Scientist: The target is a DUF4406 domain-containing protein from Lentisphaerota, possibly just one domain of it. Its sequence is: MKKPLFSKKDIVYIAGPVRGIPKKNAPKFLAVEKFLVETYGCKVLNPVRITDPHVARCHKGRKGKALQREYARHDIDLVFKSTAIFMMSGWDPSVGATAEYYLSRWLMLKIVHEYQLVP

The starting nanobody, numbered sequentially along its chain, is: QVQLVESGGGLVQTGDSLRLSCAASGRYFSLRSLGWFRQAPGKERELVAAISGIDGSTYYADFAKGRFTISRDNAKNMLYLRMSSLKPEDTAVYYCAAGGLFNTNWGEKSFNYWGQGTQVTVSS

Predicted starting complex, target first:
């Protein structure tokens, strides 16, 4: 039997492309979350869910670079809280996902790619 | 692994309607894109219709638009194809297919699991 990619003790951040995709690709991020929780019983930190009240309030009052930095801060904080990162297909062209990937390497997180899933 | 079993095929007359069913077993049915393909004798297998596992959006080949409806029931692990206004040209073996997780490509190679097929024959 092959070792499972994640365990119940994992906290998994989901990274993937957002820009240029309908609904900012939220449906796929949510589908991946559902799959990970049901398959491995792990916790998921999903960047499409704004759970920090500060970031949620800032969203309503900010535009441009200031807003982008608050989203980036939120996402980076989630990566720091994670034990693993799941890389959705198509992540390489995404500046944000690429940054999260290399941060995850720096933090020595477990890195799992979508192509590693059994079809 | 996924197993797929088609049913509902048969011999019908031009103008009739027919509903094909596909019973699926295996994990993650609700997260898989599903499709119906068909193959007439001597021809390549072609897409009839597909439905996304991510958001439920549907796609139809040009010949199927307005005549065929794809739908799914995730609670029962069932995929359906309602065919109306059938023509002799629709005569083929119809296959149920399931894609890999998070698949959004409708090409034949993007579907990993296939049923054995059910024959639909439309007489003049």
């Amino acid at each position: 039997m092959k070792k499972p990619l994640f365990s119940k003790k994992d906290i998994v951040y989901i990274a993937g492309p957002v820009r240029g995709i309908p609904k900012k690709n939220a449906p796929k991020f949510l589908a991946v979350e559902k799959f990970l929780v049901e398959t491995y019983g792990c916790k998921v930190l999903n960047p499409v869910r704004i759970t920090d009240p500060h970031v949620a309030r800032c969203h309503k009052g900010r535009k441009g670079k200031a807003l982008q930095r608050e989203y980036a801060r939120h996402d980076i904080d989630l990566v720091f809280k994670s034990t693993a990162i799941f890389m959705m297909s198509g992540w390489d062209p995404s500046v944000g996902a690429t940054a999260e990937y290399y941060l995850s390497r720096w933090l020595m997180l477990k890195i799992v790619h979508e192509y590693q899933l059994v079809p | 692994q996924v197993q797929l079993v088609e049913s509902g095929g048969g011999l019908v007359q031009t103008g009739d309607s027919l509903r094909l069913s596909c019973a699926a077993s295996g994990r993650y049915f609700s997260l898989r894109s599903l499709g119906w393909f068909r193959q007439a004798p001597g021809k390549e297998r072609e897409l009839v219709a597909a439905i996304s596992g991510i958001d439920g959006s549907t796609y139809y080949a040009d010949f199927a638009k307005g005549r065929f409806t794809i739908s799914r029931d995730n609670a029962k692990n069932m995929l359906y194809l309602r065919m109306s206004s059938l023509k002799p040209e629709d005569t083929a073996v119809y296959y149920c297919a399931a894609g890999g997780l998070f698949n959004t490509n409708w090409g034949e190679k993007s579907f990993n699991y296939w049923g054995q097929g059910t024959q639909v024959t439309v007489s003049s």

Where does it sit?

Colleague: On a helical surface of the target around A31 and F35, and on the nearby tail ending in P119. All structures and outcomes here come from computer prediction, with nothing measured in an experiment.

Scientist: What about the binder replacements G100->R/F102->S, in CDR3?

Colleague: The predicted effect is strongly negative. Binder F102 lies against target K28, A31, V32, F35, E114 and L117, while G100 only grazes P119. The mutant has no reliable placement, plausibly because a small, polar serine cannot fill the ring's space.

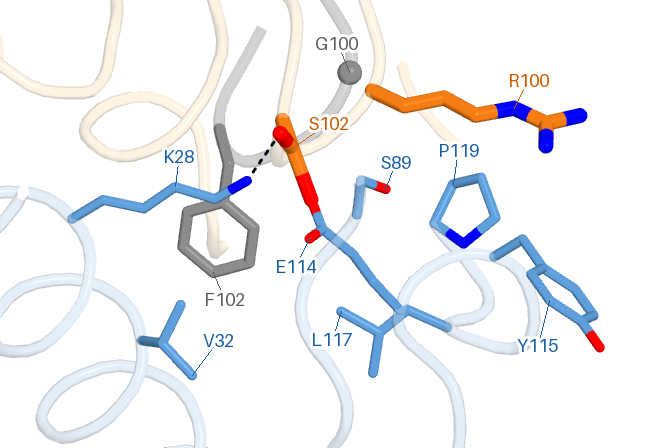
G100->R/F102->S near target K28, V32, L117 and P119, with old side chains gray, new ones orange and target residues blue. The close-ups each come from a single predicted structure, whose polar contacts are dashed; the description keeps to bonds found in a majority of the models.

Scientist: And R32->Y/G100->R?

Colleague: Predicted binding is weaker than at the start, and the placement is uncertain. Binder R32, in CDR1, normally hydrogen-bonds to the backbone of target P119. Tyrosine lacks arginine's charge and flexibility, which may matter there.

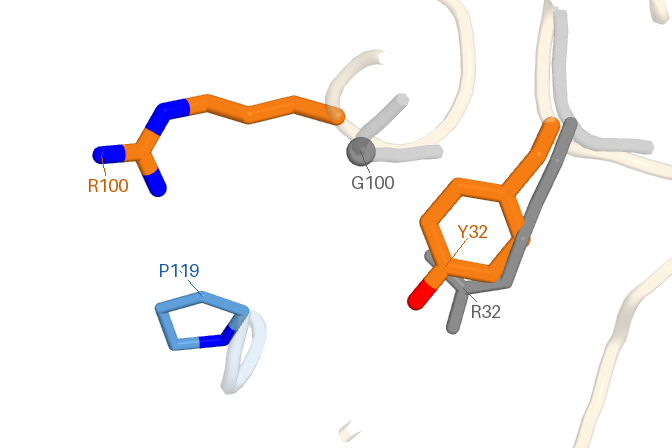
R32->Y/G100->R beside target P119.

Scientist: How does G100->R/N112->V fare?

Colleague: It is a better predicted binder and becomes the working design. Binder R100 rests against target P119, which glycine hardly reaches. Also in CDR3, N112 brushes P119, whereas V112 makes no lasting contact. The added packing may help, and arginine's presence here points to its partners as the trouble in the earlier mutants.

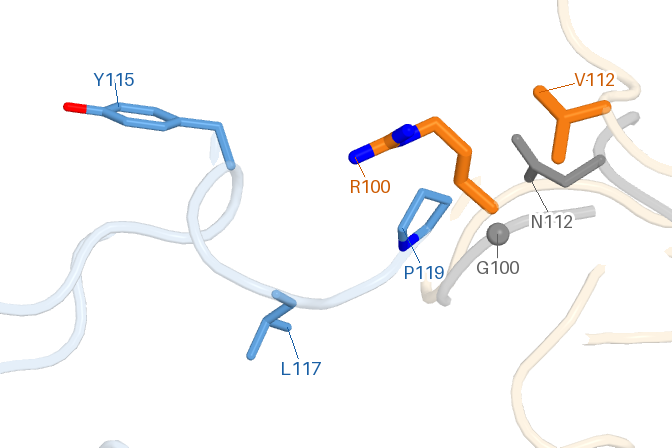
G100->R/N112->V with target Y115, L117 and P119.

Scientist: What does I54->Q/R100->W do to that design?

Colleague: It is expected to hurt badly. Binder I54, in CDR2, sits against target P27 and K28, and R100 against P119; the mutant finds no dependable position. Glutamine puts a polar amide where hydrocarbon fits, and tryptophan is bulky and uncharged, so either could be responsible.

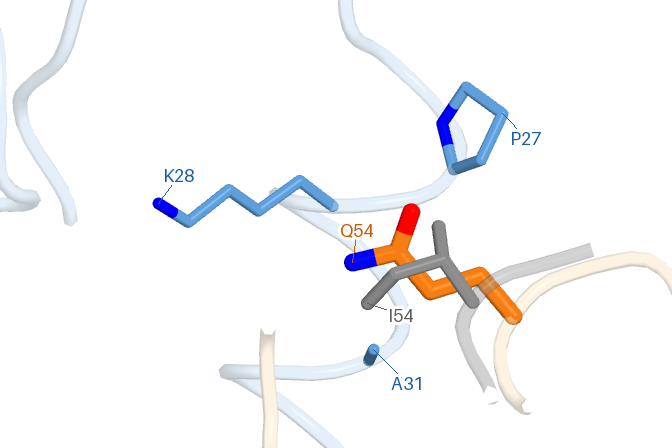
I54->Q near target P27, K28 and A31.

Scientist: Take Y28->F/L101->A.

Colleague: Predicted binding is much weaker, with no trustworthy placement. Binder Y28, in CDR1, touches target F35 and T39 and hydrogen-bonds to T39, while L101 covers F35 and L117. Phenylalanine lacks the hydroxyl and alanine has little reach, so two kinds of contact are probably lost together.

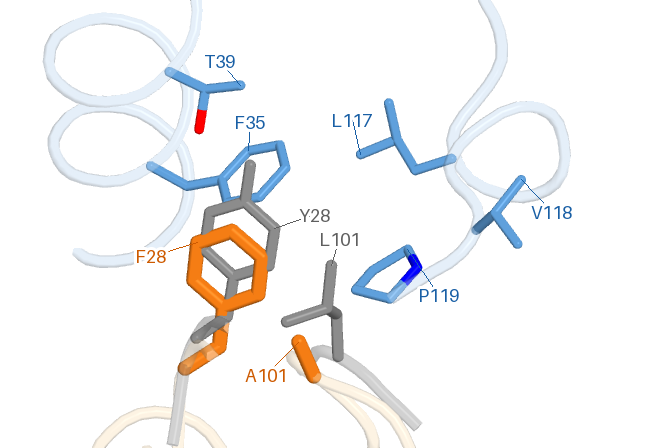
Y28->F/L101->A with target F35, T39 and L117.

Scientist: And Y28->H/I54->L?

Colleague: This pair is expected to help, and the working design takes both. Binder H28 keeps the contact with target F35 and the hydrogen bond to T39, as suits a polar ring, though it no longer packs against T39. L54 retains target K28 but gives up P27. These contacts don't explain the gain.

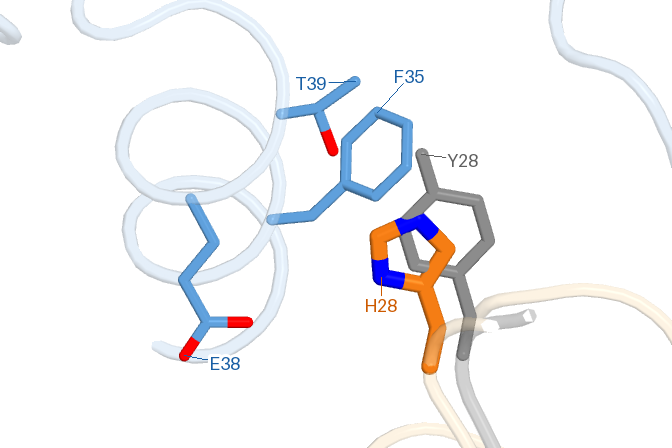
Y28->H beside target F35, E38 and T39.

Scientist: What happens with L101->P/F102->L?

Colleague: The predicted effect is negative. Binder P101 still meets target F35. L102 keeps A31, V32 and F35 and forms a backbone hydrogen bond with K28, but loses E114. Binder R27 and H28 gain hydrogen bonds to target E38, while R32 and Y113 lose theirs to P119, and Y113 its packing too. The new bonds apparently don't make up for releasing the tail.

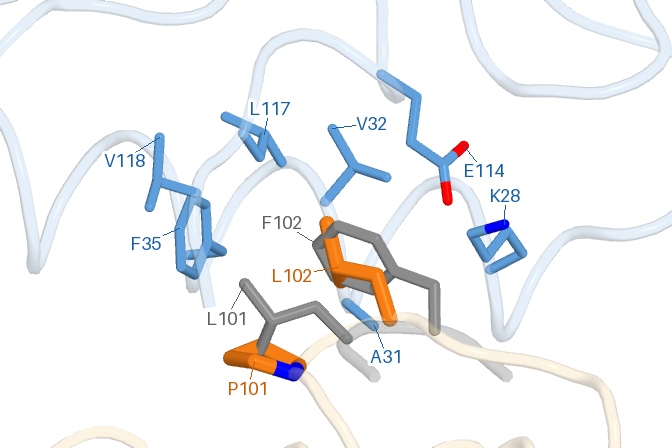
L101->P/F102->L among target K28, A31, V32, F35 and E114.

Scientist: How about R32->Q/F102->L?

Colleague: That is a far poorer predicted binder than the working design, and its position is unresolved. Glutamine is shorter than the arginine that bonds to target P119, and leucine is smaller than the ring spanning target V32, F35 and E114. Both anchors may loosen at once.

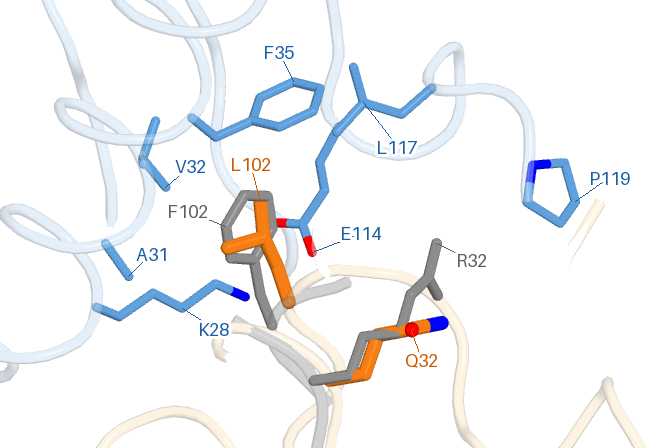
R32->Q/F102->L with target V32, F35, E114 and P119.

Scientist: And L101->F/F102->H?

Colleague: Predicted binding is far weaker, again without a credible placement. Both original binder residues press on target F35. Phenylalanine might crowd position 101, and histidine may be too polar for the largely nonpolar surroundings of 102.

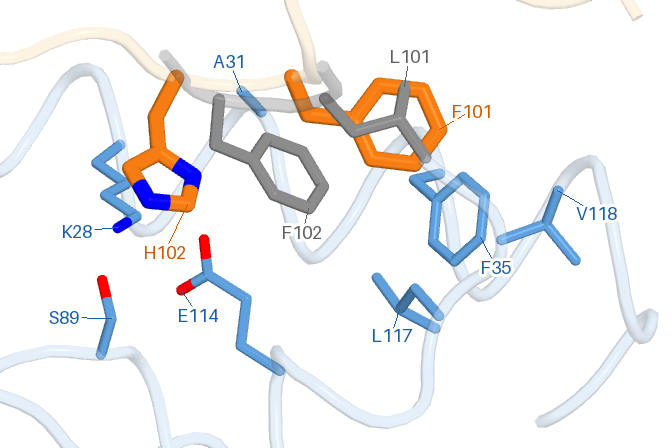
L101->F/F102->H near target A31, F35 and L117, with the mutant laid onto the earlier design's pose.

Scientist: What comes of L31->F/L54->V?

Colleague: Predicted binding is stronger, so both join the working design. In CDR1, binder F31 keeps target K34 and F35 while dropping leucine's contact with A31. V54 touches target P27 as well as K28, and binder L101 regains target L117. An aromatic face and a compact valine may seat the loops better, though neither can be credited alone.

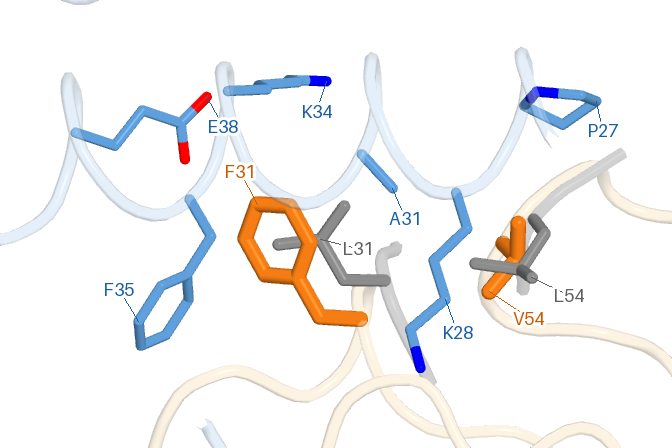
L31->F/L54->V with target P27, K28, K34 and F35.

Scientist: And F31->L/Y113->F?

Colleague: It is expected to be a weaker binder than the working design. Binder L31 touches target A31 and F35 but misses K34. F113, in CDR3, still rests on target P119, but has no hydroxyl and loses the hydrogen bond. Binder H28 trades packing on target T39 for a hydrogen bond, which seems not to compensate.

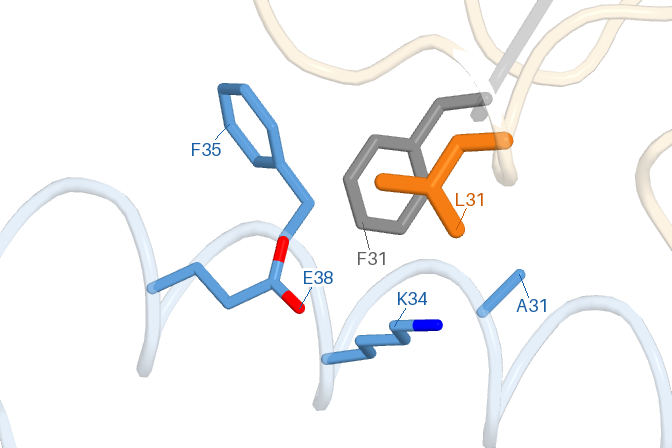
F31->L beside target A31, K34 and F35.

Scientist: What about V54->L/D55->W?

Colleague: The predicted effect is heavily negative. Binder L54 meets target A31 instead of P27 and K28, while W55 touches P27 as aspartate does. Leucine is tolerated in an earlier working design, so suspicion falls on the bulky tryptophan, or the combination, displacing CDR2.

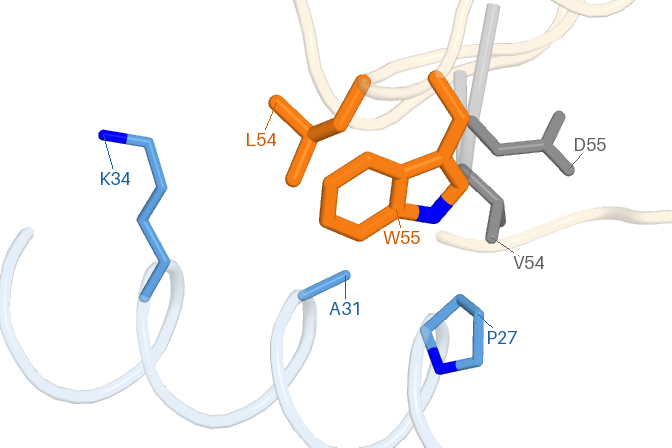
V54->L/D55->W near target P27, A31 and K34, with the old binder laid onto the new pose.

Scientist: How does R32->Y/R100->L compare?

Colleague: It is a poorer predicted binder. Binder Y32 makes no consistent contact, L100 lies on target V118 rather than P119, and binder Y113 loses its bond to P119. Since P119 ends the supplied chain, its carboxylate may favor the two arginines, a preference that might not hold in a longer protein.

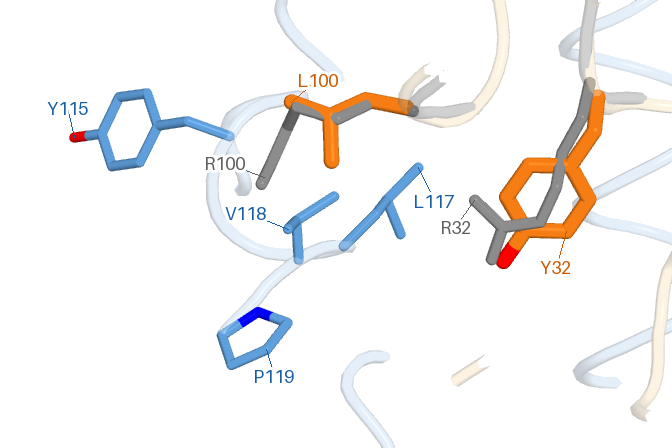
R32->Y/R100->L with target L117, V118 and P119.

Scientist: And R100->W/F102->L?

Colleague: That is expected to hurt greatly. Binder W100 still contacts target P119, but L102 only skims K28, V32 and E114. The nanobody shifts, and its L101 leaves target L117. Losing the ring's broad contact is a likely cause, although tryptophan may contribute.

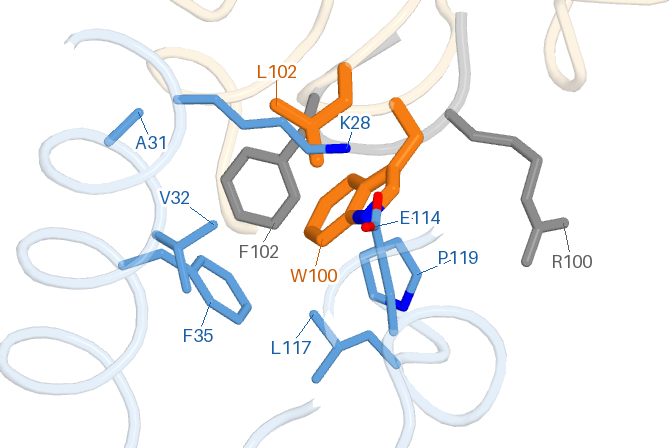
R100->W/F102->L with target K28, V32, E114 and P119.

Scientist: What does F31->A/F102->S do?

Colleague: It is expected to be a much weaker binder, with no convincing placement. Both binder rings that lie against target F35 give way to small side chains, presumably leaving too little surface to hold the helix.

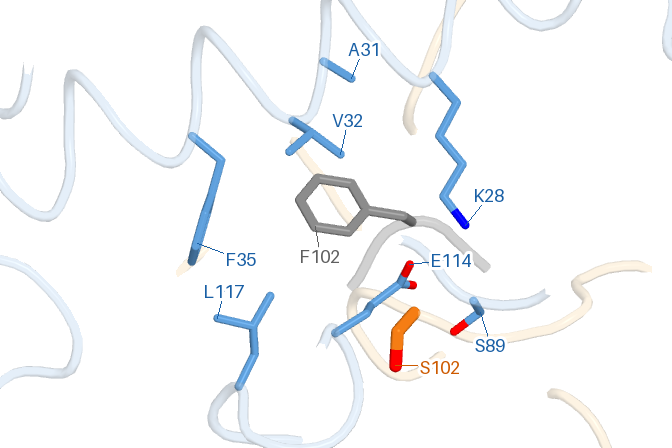
F102->S near target A31, V32, F35 and L117, with the mutant laid onto the earlier design's pose.

Scientist: Which design comes out best overall?

Colleague: The one carrying Y28->H/L31->F/I54->V/G100->R/N112->V. Its predicted binding is far stronger than the start's, and its interface is modelled with confidence. Its sequence is: QVQLVESGGGLVQTGDSLRLSCAASGRHFSFRSLGWFRQAPGKERELVAAISGVDGSTYYADFAKGRFTISRDNAKNMLYLRMSSLKPEDTAVYYCAAGRLFNTNWGEKSFVYWGQGTQVTVSS

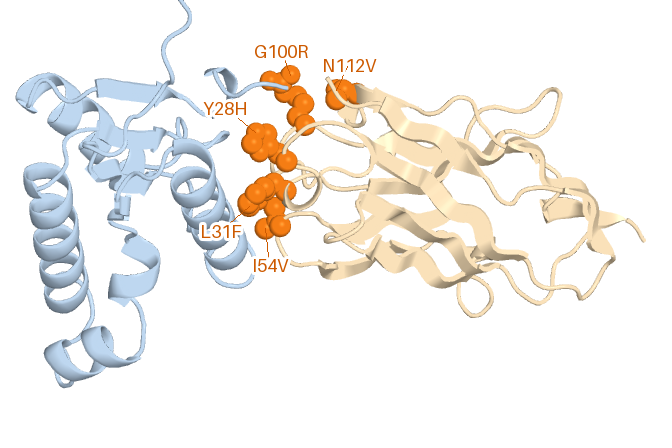
The whole final complex, with the target pale blue, the binder pale orange and side chains that differ from the start as orange spheres.

Scientist: So what does this target want from a binder?

Colleague: The predictions favor nonpolar cover around target F35, with binder F102 making the broadest contact, flanked by L101 and F31. They favor a polar ring such as histidine at binder 28, beside target T39, and a compact hydrophobic residue such as valine at 54, against target P27 and K28. At target P119, they favor hydrogen bonds from binder R32 and Y113, with R100 packed alongside.

They disfavor smaller or more polar residues at binder 102, replacements of L101, tryptophan at 55 or 100, and losing the bonds to the target's tail. Every mutant carries two replacements, so these preferences for single positions remain inferences.